The target is the HTH-type transcriptional regulator Cmr from Planctomycetia.

Target sequence: MSATDLLTVLRKLRFLDQLGEEHLQQLAGIAREVSFAQGDVIFREGDPAQDLYLLTHGLVSLEICSAGVGCRRILSLAPGELLGWSPVLEGGQMTATARAVEPTSAIALDGKALLAICAEHPHFGYEFMRRAAMALAKRLRATRMQMLDIYGPVTHIPENSD

Starting minibinder: SSSSSSSFSFSFRDEWSEERDEFKEEAEEFFDELYEFFYKELDFFAEIIDGLNDDEERDYLEDLYELTEEEIEDFFRFFEDFIKQLQ

Predicted complex (target, then binder):
Amino acid sequence: MSATDLLTVLRKLRFLDQLGEEHLQQLAGIAREVSFAQGDVIFREGDPAQDLYLLTHGLVSLEICSAGVGCRRILSLAPGELLGWSPVLEGGQMTATARAVEPTSAIALDGKALLAICAEHPHFGYEFMRRAAMALAKRLRATRMQMLDIYGPVTHIPENSD
Amino acid sequence: SSSSSSSFSFSFRDEWSEERDEFKEEAEEFFDELYEFFYKELDFFAEIIDGLNDDEERDYLEDLYELTEEEIEDFFRFFEDFIKQLQ
């Protein structure tokens, strides 16, 4: 896919709303298209973080798995949303398993190249971090809602009752 | 060629310095708001975990809490480095 074609795709993504044309052009220069079949694991918890993804089509679930409990879907990501960003910022490991719920397409961004753009272009760097923080906040809110559905609201410390 | 070229160069440098200071202030305000939000949510998360009686569910949520806390710490460490580079 050419850089011009990628630029057209990037302009349509919700995560990049209101981002300047110059920043979109820089992203197009480091981007590549990727595809996943239904059921594919895009990355696993603990994988070395190298790429992050901007979804263009399909649906992705983030899962956390533990021994004895199994896997639980925490958040679903739709086209225009960002996947795998957090560990890329610090060069760490992926914090959840990402699975394509249906046939999925994305724009993969090389993490080191993205960080270089953030350092060179402070406006882009700030806007990227704002959007990454929103993604983290969304995950926290989704986790909270899941807990409320399972355990109910905690309105009072339980009274001692007989 | 235009006499305003030297004035433009001076204005550009001053504008960039002021723009960088404005970004730094805005970023620090955003940082403070996020810090309060994330750690308030982590406190709620920990409170739910403390109230659980099922060991399996507690262990699962403790693992999730630790991973989430790590992400938040990584984000703020990176954010602090970003702010530092704006000087």

Every structure and every change in binding we discuss is a computer prediction, not a measurement.

## F23I+E71A

Our first mutant, F23I+E71A, is predicted to associate with the target more readily than the starting design. In the binder's first helix, I23 keeps the phenylalanine's contact with target H123 and adds P122. In the second helix, E71 gives up a salt bridge to target R139 and packing against S86, leaving an alanine that only grazes W85, L136 and R139. Perhaps a smaller side chain lets this helix settle better, but we cannot credit either swap alone. Both carry forward into our reference, the best design so far.

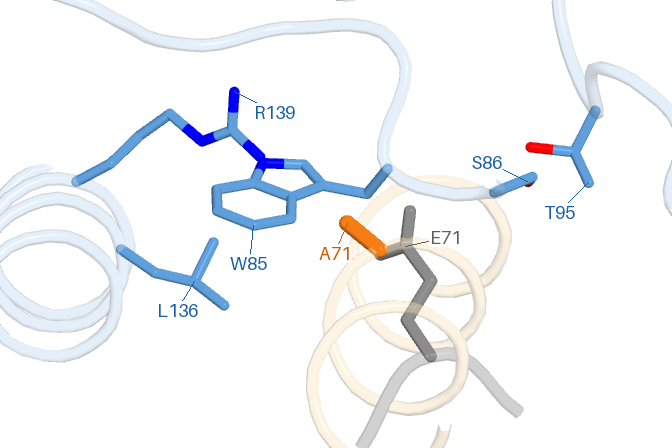
E71A near target W85, S86, L136 and R139, with the old side chain gray, the new one orange and target residues blue. Each close-up shows one of several predicted models, with close polar atoms joined by dashes; a bond that most other predictions lack is treated as absent in the text.

## E41F

E41F is modelled to engage the target far less strongly than the reference. In the reference, this first-helix glutamate lies against target L140 and forms a salt bridge with R144. Phenylalanine is bulkier and cannot pair with that charge, which plausibly explains the drop, though the mutant yields no reliable pose to inspect. We keep E41.

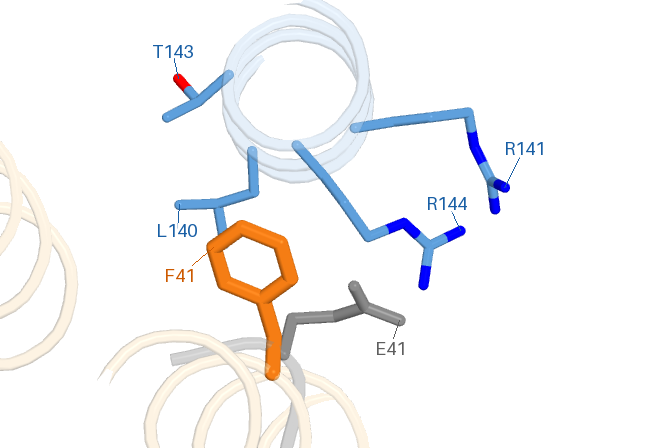
E41F with target L140, R141, T143 and R144.

## F75Y+F82L

It seems from the prediction that F75Y+F82L binds much more weakly than the reference. Both phenylalanines sit in the second helix: F75 against target W85, A132, A133 and L136, and F82 against C118, G125, Y126 and M129. Tyrosine may push a hydroxyl into a greasy pocket, and leucine may underfill its site. The mutant cannot be placed with confidence and the swaps come together, so either could be responsible. We keep neither.

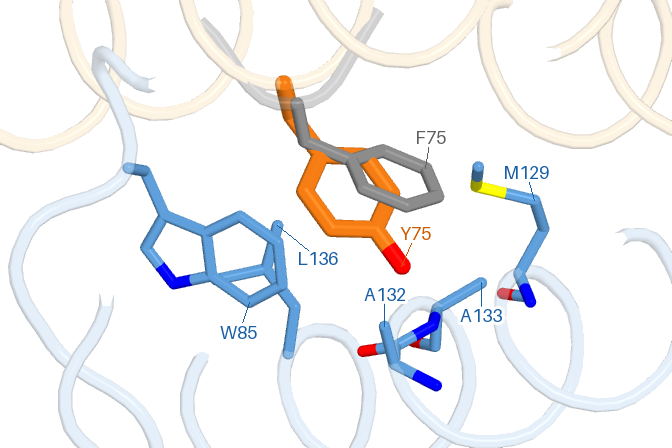
F75Y, laid onto the earlier design's pose, with target W85, M129, A132, A133 and L136.

## L34V

With L34V, the computed association is about as favorable as the reference's. Valine, like leucine, rests on target A133, so a shorter hydrophobic side chain appears sufficient at this first-helix position. Without a gain, the reference stays.

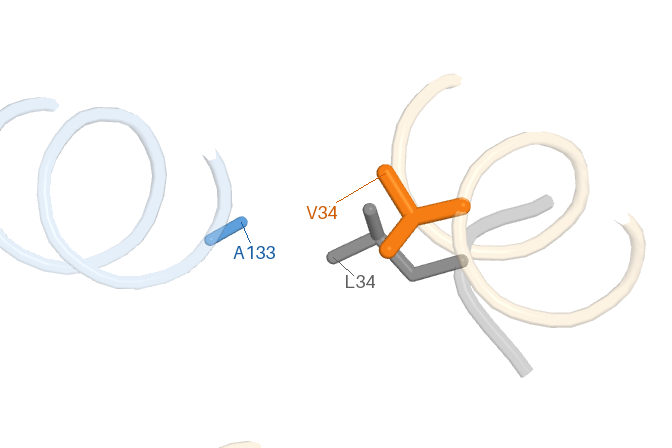
L34V beside target A133.

## E26I

E26I is expected to engage the target about as strongly as the reference. Both side chains lean from the first helix onto target Y126, suggesting that this contact does not need a charge. We stay with E26.

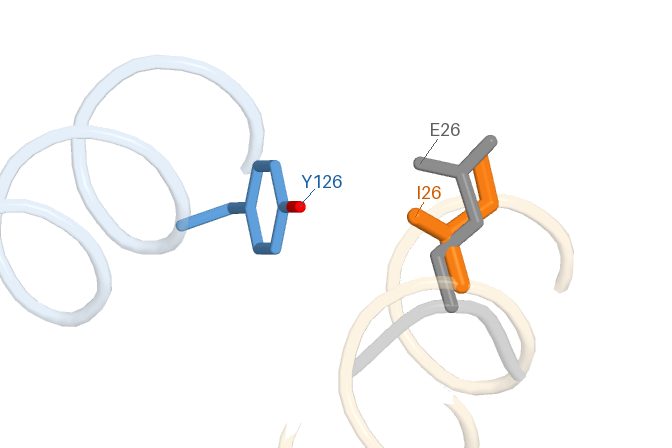
E26I beside target Y126.

## F45Q

F45Q appears, in the model, to bind more strongly than the reference. The first-helix phenylalanine packs against target L140, T143 and M147. Glutamine keeps the M147 contact, adds R144, and hydrogen-bonds to T143 and the backbone of L140. Nearby, binder L42 and I49 pick up packing on target L140 and M147. The likely lesson is that this hydrophobic-looking patch holds polar partners that an amide can satisfy and a phenyl ring cannot. This mutant becomes the reference.

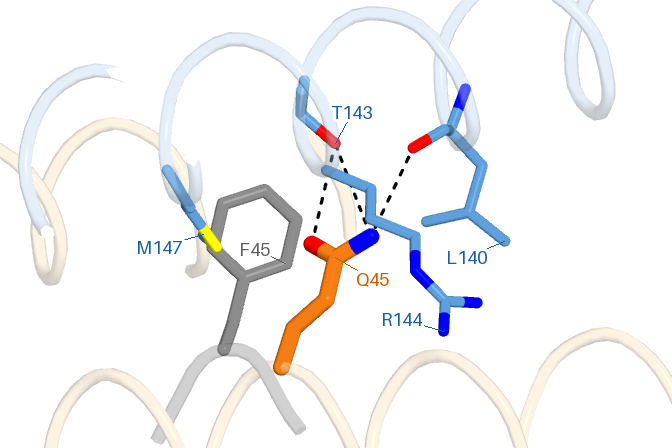
F45Q with target L140, T143, R144 and M147.

## D59E

D59E should associate about as readily as the new reference, according to the prediction. This second-helix aspartate only brushes target R72, and the longer glutamate does no more. We leave D59 in place.

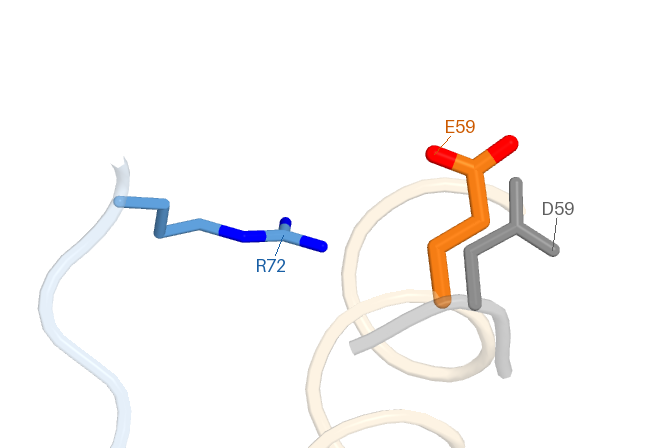
D59E near target R72.

## F30N

F30N is computed to engage the target less strongly than the reference. From the first helix, F30 spreads across target Y126, R130 and A133, whereas asparagine offers just a hydrogen bond to Y126. Here a polar bond apparently cannot repay the loss of broad packing, so we retain the ring.

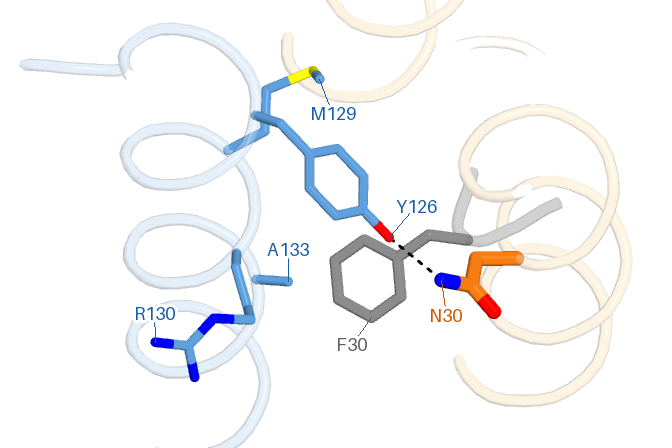
F30N with target Y126, M129, R130 and A133.

## F12K

The prediction suggests that F12K binds about as strongly as the reference. Neither side chain, early in the first helix, makes lasting contact with the target, which probably explains why adding a charge matters so little. The reference is unchanged.

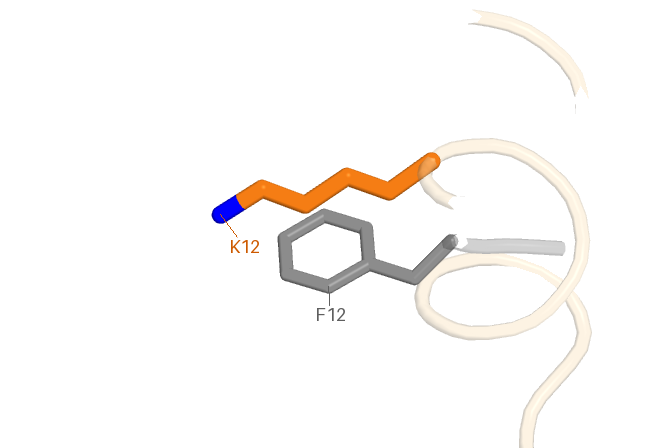
F12K, with no target residue close enough to draw.

## E15F

For E15F, modelled association is roughly level with the reference. This first-helix position also stays clear of the target, and the new aromatic ring finds no steady partner. We do not adopt it.

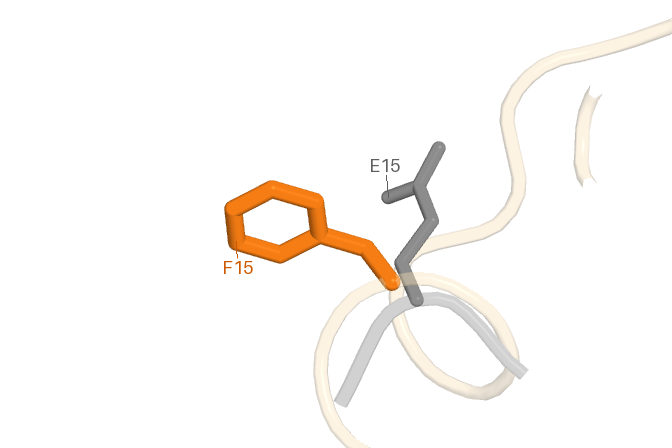
E15F, with no target residue within drawing range.

## S2L

S2L is predicted to hold the target about as firmly as the reference. The position lies in the binder's N-terminal loop, where neither serine nor leucine settles against the target. S2 stays.

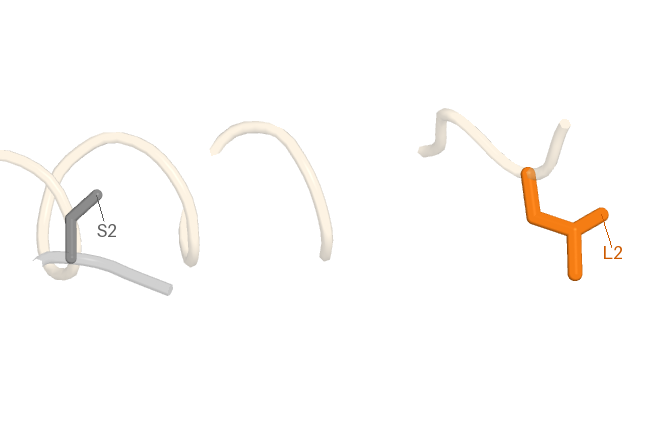
S2L, with the old binder laid onto the new pose and no target residue near enough to show.

## L64A+I72S

L64A+I72S looks, by computation, to bind less strongly than the reference. Both swaps shrink second-helix side chains. Binder L64 fits among target I74, L75, T143 and Q146, while alanine reaches only target I64. Binder I72 presses on target L140, while serine scarcely meets L136. New polar contacts appear elsewhere but seem not to offset the lost hydrophobic packing. We cannot divide the cost between the swaps, and we drop both.

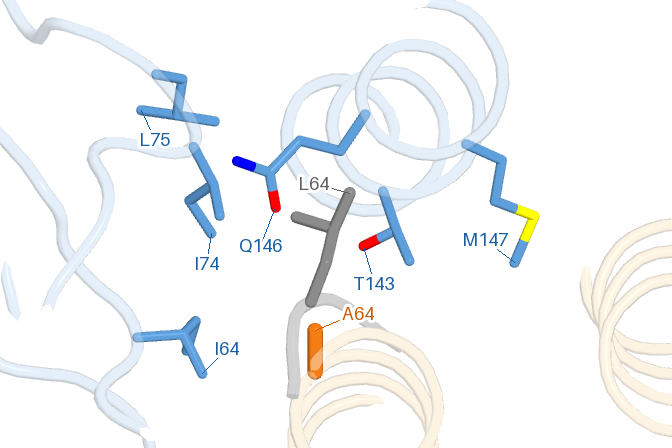
L64A with target I64, I74, L75, T143, Q146 and M147.

## E15F+Q85S

E15F+Q85S is expected to associate about as readily as the reference. F15 again has no steady partner. Near the end of the second helix, binder Q85 touches target L115 and A119, and serine keeps only A119, so that extra reach seems dispensable. Neither swap carries forward.

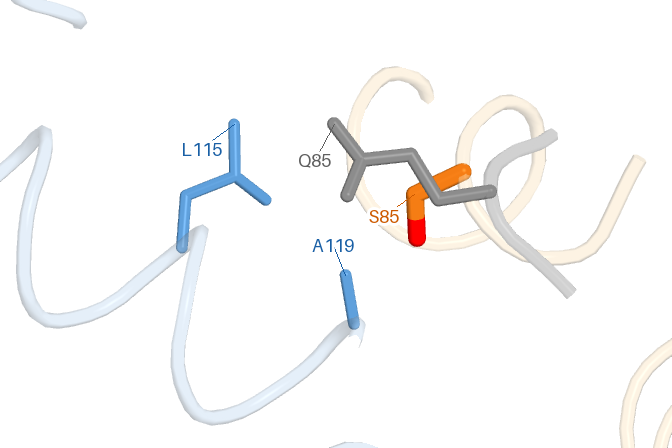
Q85S with target L115 and A119.

## D81L+F82W

In the model, D81L+F82W engages the target about as strongly as the reference. On the second helix, leucine touches target L115 just as aspartate does. Tryptophan keeps the phenylalanine's contacts with target C118, A119, P122, G125, Y126 and M129, and adds a hydrogen bond to the C118 backbone. The site seems to have room for a larger ring, but the pair brings no clear gain, so the reference stands.

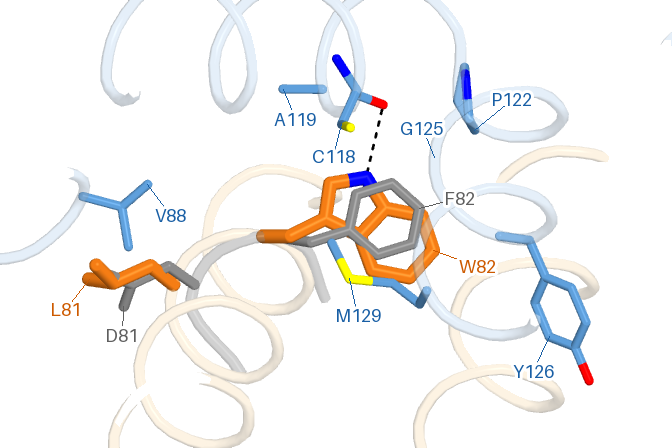
D81L+F82W with target V88, C118, A119, P122, G125, Y126 and M129.

## L34G+F79W

It seems that L34G+F79W has weaker predicted binding than the reference. Glycine loses the contact with target A133 that both leucine and valine make, and it may also loosen the first helix. In the second helix, tryptophan meets target M129 as F79 does. Glycine is the natural suspect, but neither swap is tested alone. We set both aside.

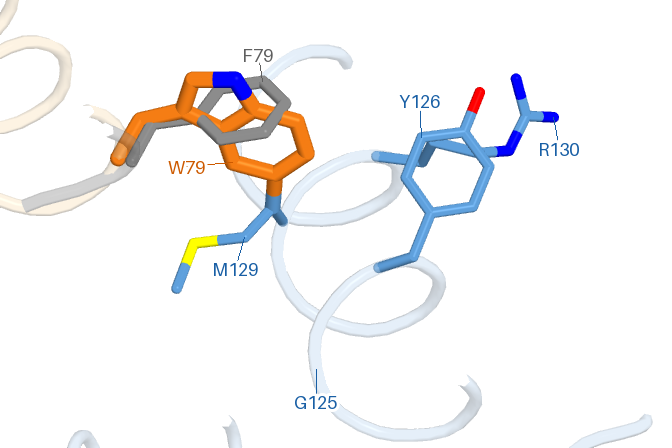
F79W with target G125, Y126, M129 and R130.

## F44Q

F44Q is computed to associate about as readily as the reference. This first-helix position trades packing against target R144 for a hydrogen bond to the same arginine, apparently an even exchange. We keep F44.

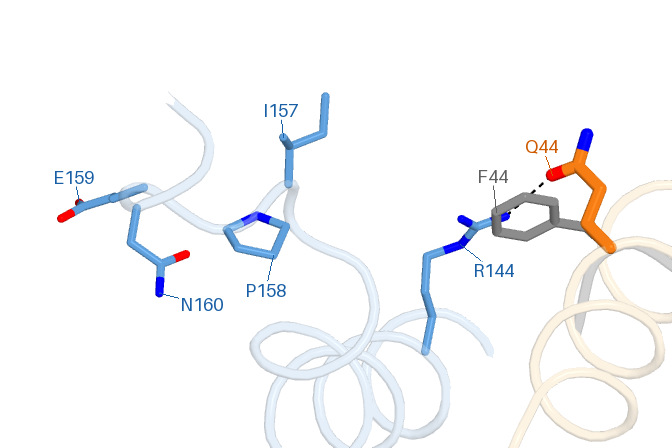
F44Q with target R144, I157, P158, E159 and N160.

## What the target wants

The best design overall carries F23I+F45Q+E71A. It has a confidently modelled interface and is predicted to bind far better than the start.

Final sequence: SSSSSSSFSFSFRDEWSEERDEIKEEAEEFFDELYEFFYKELDFQAEIIDGLNDDEERDYLEDLYELTEEAIEDFFRFFEDFIKQLQ

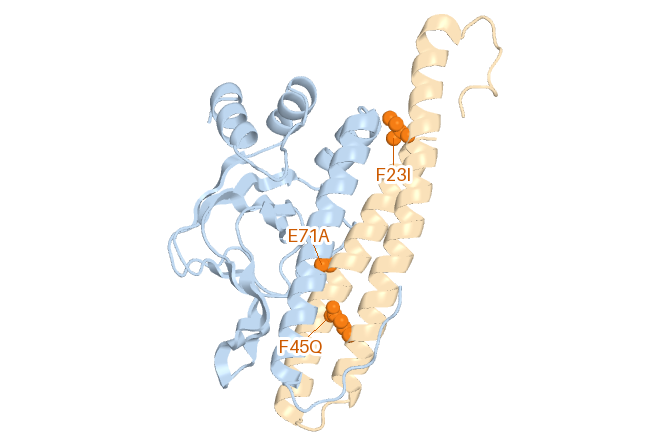
The whole final complex, with the target pale blue, the binder pale orange and side chains that differ from the start as orange spheres.

The predictions favor a largely hydrophobic face with a few well-placed polar groups. On the binder's first helix, they favor a broad ring at 30 against target Y126, R130 and A133, and a hydrophobic side chain at 34, where valine suffices. They also favor glutamate at 41, paired with target R144, and glutamine at 45, bonded to T143 and the L140 backbone.

On the second helix, the evidence comes from paired swaps and is less certain. It favors substantial aliphatic side chains at 64 and 72, phenylalanine at 75 against target W85 and L136, and an aromatic ring at 82 near Y126 and M129. Alanine at 71 is favored together with isoleucine at 23.

The models argue against phenylalanine at 41, asparagine at 30, shrinking 64 and 72 together, and the pairs F75Y+F82L and L34G+F79W. The swaps tried away from the interface, at binder positions 2, 12 and 15, or at lighter contacts such as 26, 44, 59 and 85, barely move predicted binding.